The starting design was a nanobody set against 30S ribosomal protein S9, a component of the small subunit of the bacterial ribosome. Every structure and change in binding described here came from computer prediction, not from the lab.

The target sequence: MSTVGKRKTAVARIRLFQKGKNKITVNEKDYKDYFQTEDMQGKVREPIDKMKITDKFDISILVKGGGLDAQAEATAHGIARALVKLDEEAYRKRLRKEELLTRDSRKKERKKPGLKRARKAPRWSKR

The starting nanobody: EVQLVESGGGLVQAGGSLRLSCAASGSNFSIKIMGWYRQAPGKQRVVVASITFLGRIYYSNSVKGRFTISRDNAKNTVYLQMNSLKPEDTAVYYCWLRSFSGNEYWGQGTQVTVSS

Backbone model:
């Protein structure tokens, strides 16, 4: 899962791995070694702490531009966007699975042309 | 290990209401998406409703407007308020979840019977 976070001129590129050891790195350093104040460290963790996520993610962050505080805010923004993408993916996987279950009922019908089932994965979810 | 404990099933008259709850217990996991499936006798298990960790909700068309799903992330609990119940809602209702690490868990199921 990859996203971009921004704050002023700071840009943070986030790579989030759902199967990890709770390792957070910023520019290949531990995030606490890069962001040395508790305030900046709290900003980095806030999106995960706010969701009460106890599973271990690995998060790799590449930051550039701006000052350290703006970079921490850009990182927080990028992590929050990654969590939103995970949420959207989980929702879309649910809807895609529903589409597959509907397609299974097709196997009981005759194979002749005239089946009305949608084959487009992204638009099935409202049925 | 993760345990899913459903409660709230039972026998109810048509037009009545039931509230199902499902508590997920276990160490060191977080729920990405959770919800309810049901299986009527002789039929396949089908989705009823689901809710993601950010609160995005899906309802099947057969229950939309009558059922309400909610979750309490602090308690790892999902609820299904079932109103205006119909005989066709009779089924075994299964709690289901997927963790962020990709594991799926299923409850043992609770019977809901709606008499006409």

Residues are numbered sequentially along each chain, not by an antibody scheme. In the starting model, the binder's S30 in CDR1, and F100 and S101 in CDR3, held the target's loop from K52 to D55. CDR2 gathered around the target's D87 and lay along the helical surface bearing Y91 and R94. Each trial was built on the best design so far, the incumbent, and compared with it.

The first trial combined R56I with S99T and was predicted to bind far worse. In CDR2, R56 had formed salt bridges with the target's D87 and E88 and rested on its Y91, while S99 in CDR3 only grazed its D55. Isoleucine offers those acids no polar partner, a possible cause, but the variant had no reliable pose to inspect.

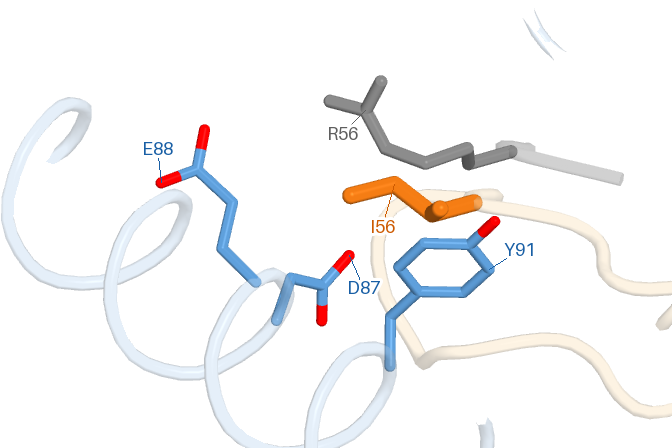
R56I beside the target's D87, E88 and Y91, with the old side chain gray, the new one orange and target residues blue. Throughout, dashed lines are the polar contacts of just the one model drawn; the description keeps to bonds found in a majority of the models.

With S101F and E104N, both in CDR3, the modelled interaction became much weaker. S101 had made a backbone hydrogen bond to the target's D55, and E104 had hardly reached its K97. No dependable pose emerged, though a bulky ring may have fitted this polar spot badly.

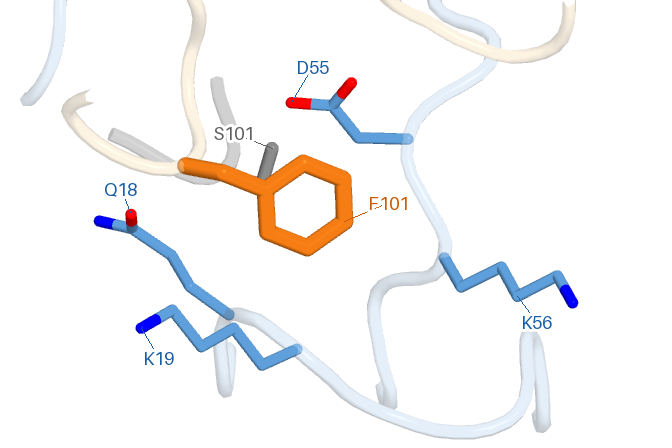
S101F with the target's Q18, K19, D55 and K56.

Trial 3 paired K32L with R56H and outperformed the incumbent in silico. In CDR1, lysine's hydrogen bond to the target's Q18 gave way to leucine packing against its L86, D87 and A90. H56 traded the salt bridges for a hydrogen bond to the target's D87 and stayed on its Y91. Leucine plausibly suited the partly nonpolar patch, although the credit could not be divided. Both mutations were carried forward.

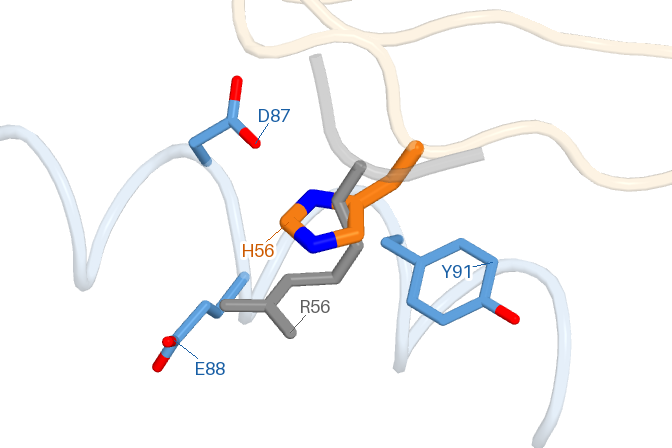
R56H near the target's D87, E88 and Y91.

H56N with S101N gave a poorer predicted binder. N56 reproduced histidine's contacts with the target's D87 and Y91. N101 kept the backbone hydrogen bond to the target's D55 but lacked the side-chain one that serine had by then acquired, which may have mattered.

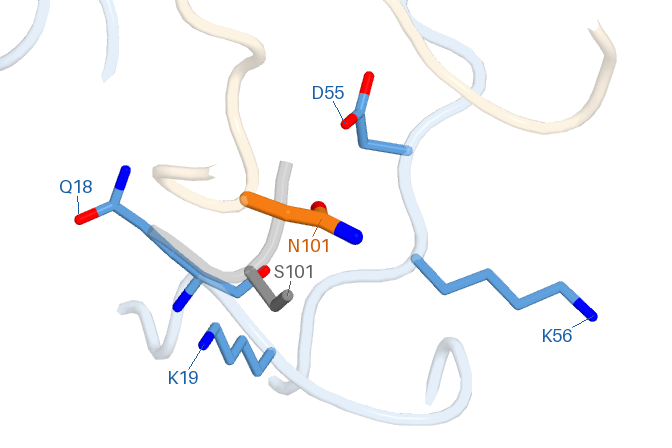
S101N alongside the target's Q18, K19, D55 and K56.

Next came Y58F and S99H, a variant expected to be a much weaker binder. Y58 in CDR2 had leaned on the target's R94 and hydrogen-bonded to its E98, a bond that phenylalanine's side chain cannot make. Histidine also added bulk where S99 had scarcely met the target. Without a trustworthy pose, either remained a suspect.

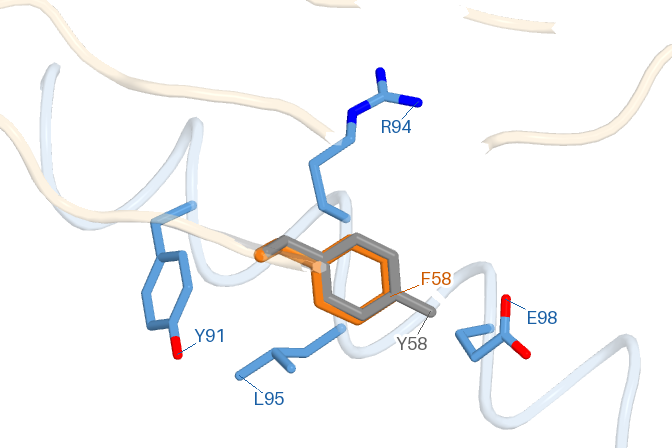
Y58F laid onto the earlier design's pose, with the target's Y91, R94, L95 and E98.

Trial 6 made one mutation, G102L, and was predicted to bind better. This CDR3 glycine had only brushed the target's Q18, whereas leucine packed against it. The added surface probably helped, even though the binder's L32 lost touch with the target's L86. L102 joined the incumbent.

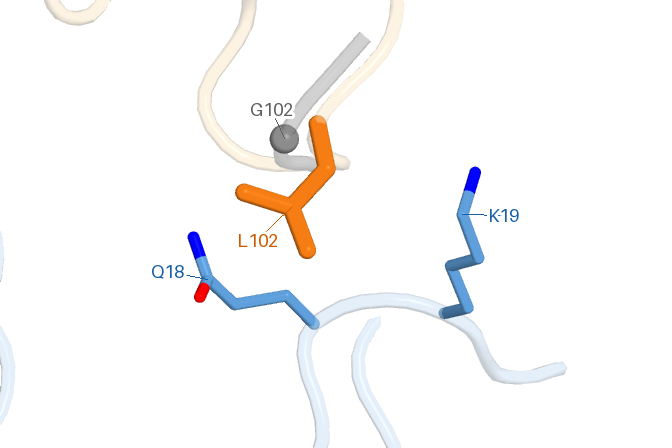
G102L next to the target's Q18 and K19.

F53I and N103W together underperformed badly in silico. In CDR2, I53 retained the backbone hydrogen bond to the target's D87 but lost phenylalanine's packing on its M51. In CDR3, N103 had hydrogen-bonded to the target's K19, and tryptophan found no lasting contact. Both losses could have contributed.

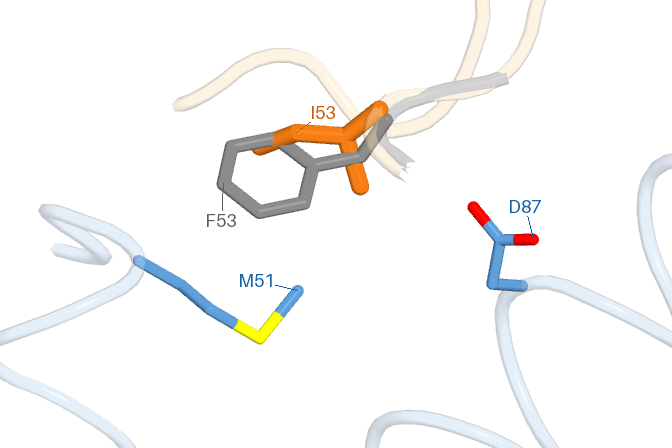
F53I with the target's M51 and D87, the old binder laid onto the new pose.

The modelled interaction also weakened sharply with L32Y and S99A. L32 had sat against the target's D87 and A90, where tyrosine may have been too large, while S99 had little contact to lose. The prediction settled on no clear pose, so this stayed a guess.

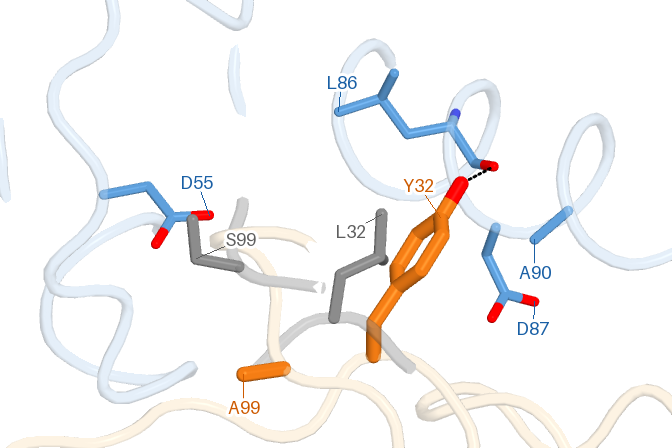
L32Y and S99A among the target's D55, L86, D87 and A90.

Trial 9, F29S with S101K, was a far poorer predicted binder. Position 29 in CDR1 lost its backbone hydrogen bond to the target's T54. K101 kept a backbone bond to the target's D55 but gave up serine's side-chain bond to it and the backbone bond to its K19. Lysine formed no salt bridge in compensation.

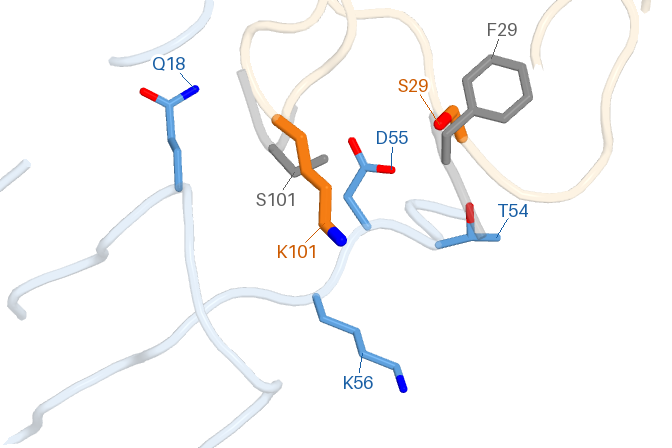
S101K and F29S with the target's Q18, T54, D55 and K56.

With R98E and S99T, the modelled interaction got stronger. The binder's R98 in CDR3 had placed a positive charge near the target's K93, whereas glutamate formed a salt bridge with its R94. T99 skimmed the target's D55 just as serine had, and the binder's L102 gained packing on the target's K19. Turning repulsion into attraction was the likeliest explanation, though it was not tested alone. The pair was kept, including the S99T that had accompanied the loss in the first trial.

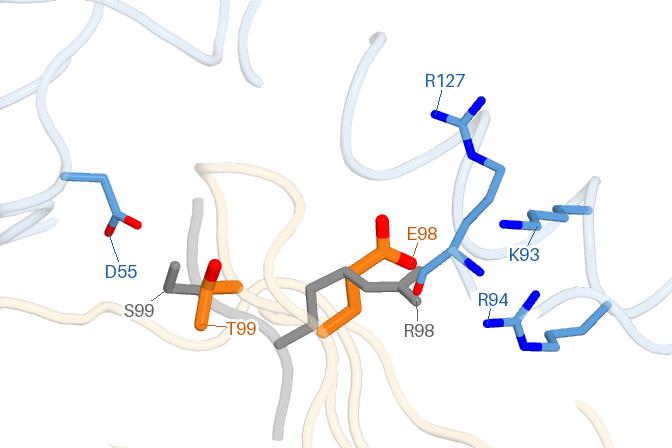
R98E and S99T with the target's D55, K93, R94 and R127.

L32S plus T52G was predicted to bind much worse. L32 had packed on the target's D87 and A90, and T52 in CDR2 had hydrogen-bonded to that aspartate and pressed against the target's Y91. Shrinking both presumably removed support around D87, but no credible pose was found.

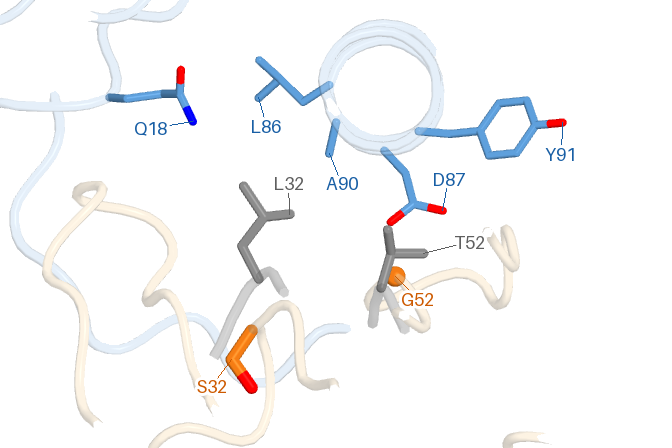
T52G and L32S with the target's Q18, L86, D87, A90 and Y91.

Trial 12 brought F100L and S101N, and the result was expected to be a far weaker binder. The pose shifted. F100 had covered the target's M51, I53, D55 and F57, but leucine lay against its F17, Q18 and L86. N101 lost serine's hydrogen bonds, and the binder's S30 lost those to the target's K52 and D55. The hold on that loop appeared to have loosened.

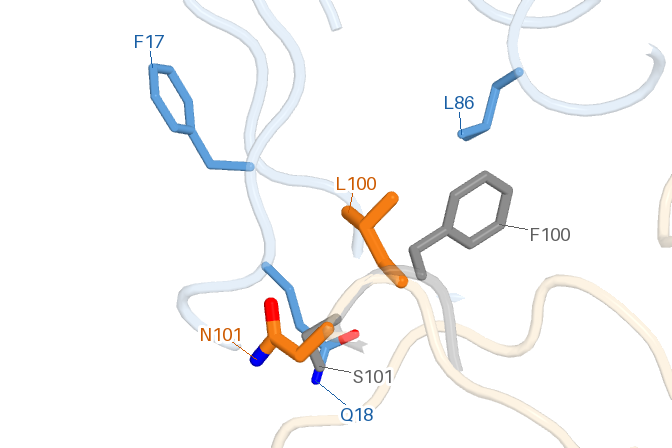
F100L with the target's F17, Q18 and L86, the old binder laid onto the new pose.

S30Y with E104S fell far behind the incumbent in silico. S30 had hydrogen-bonded to the target's K52, T54 and D55, whereas tyrosine merely packed on its K52 and I53. The salt bridge from the binder's E98 also disappeared. Since position 104 made no stable contact before or after, the lost serine network was the more probable cause.

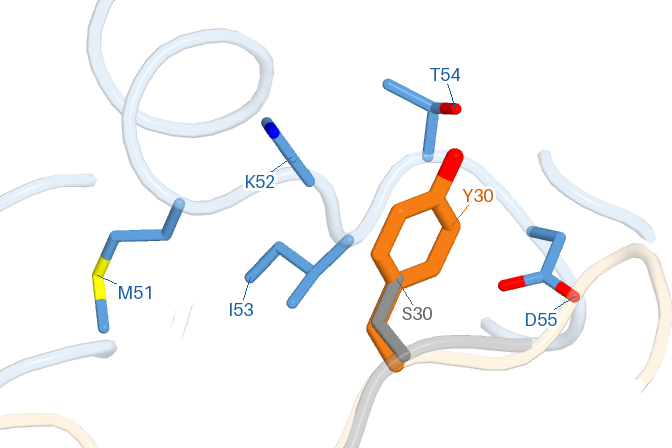
S30Y against the target's loop, showing M51, K52, I53, T54 and D55.

T52V and E98D made a much poorer predicted binder. Valine resembles threonine in shape but lacks the hydroxyl that had bonded to the target's D87. Aspartate keeps glutamate's charge but may have been too short to reach the target's R94. The pose was too uncertain to check either idea.

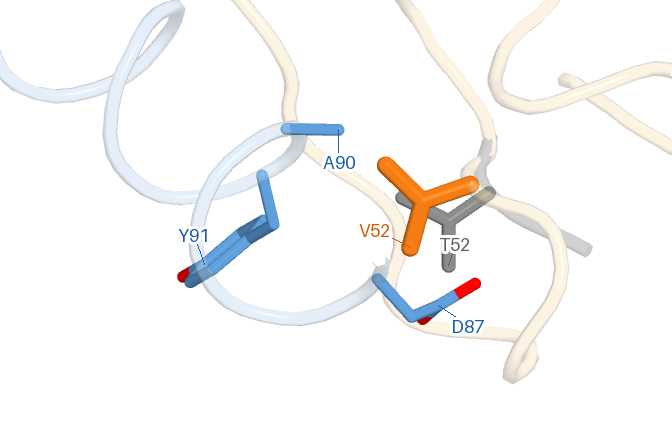
T52V laid onto the earlier design's pose, with the target's D87, A90 and Y91.

W96D and E104Q left predicted binding about the same. W96 in CDR3 had packed on the target's R94, and aspartate formed a salt bridge with it instead, while the binder's E98 lost its own. One acid seemingly just replaced another. Position 104 remained without a steady partner, and the incumbent stood.

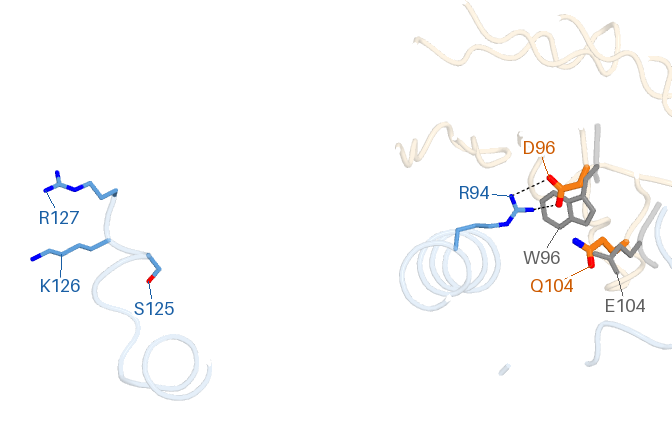
W96D and E104Q with the target's R94, S125, K126 and R127.

L32F with Y58H was predicted to bind worse. F32 reached the target's M51 and L86 but left its A90, and the binder's F100 lost contact with M51, perhaps crowded out. H58 preserved the hydrogen bond to the target's E98 but no longer packed on its R94.

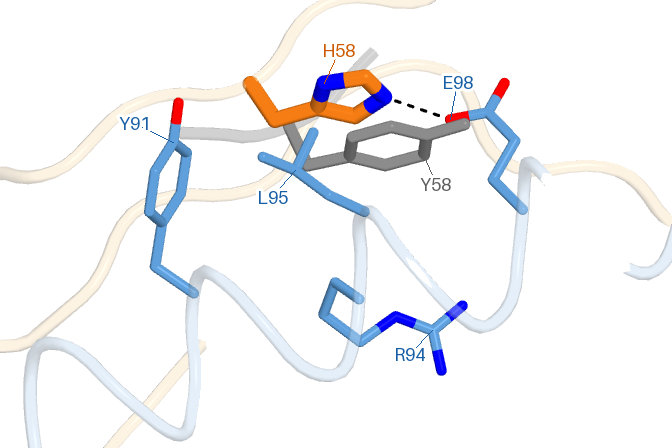
Y58H with the target's Y91, R94, L95 and E98.

The best design overall therefore came from trial 10 and carried K32L, R56H, R98E, S99T and G102L. It was predicted to bind far better than the start, although its modelled interface was only moderately confident.

The final sequence: EVQLVESGGGLVQAGGSLRLSCAASGSNFSILIMGWYRQAPGKQRVVVASITFLGHIYYSNSVKGRFTISRDNAKNTVYLQMNSLKPEDTAVYYCWLETFSLNEYWGQGTQVTVSS

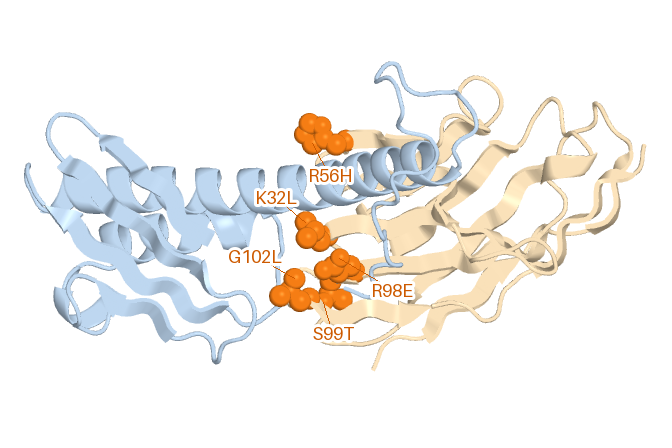
The whole final complex, with the target pale blue, the binder pale orange and side chains that differ from the start as orange spheres.

Most mutations came in pairs, so the lessons were largely inferences. At the target's K52 to D55 loop, the predictions favored small hydrogen-bonding serines at binder positions 30 and 101, with F100 covering the nonpolar surface nearby. Along the target's helical face, they favored a medium-sized hydrophobe at binder position 32, a hydroxyl at 52 for the target's D87, and rings at 53, 56 and 58, with the last bonding to the target's E98. They also favored glutamate at binder position 98 facing the target's R94, and leucine at 102 against its Q18, the only gain isolated by a single mutation. The changes to avoid, by these predictions, were enlarging the serines at 30 and 101, removing the hydroxyl at 52, moving away from leucine at 32, and aiming positive charge at the target's K93 and R94.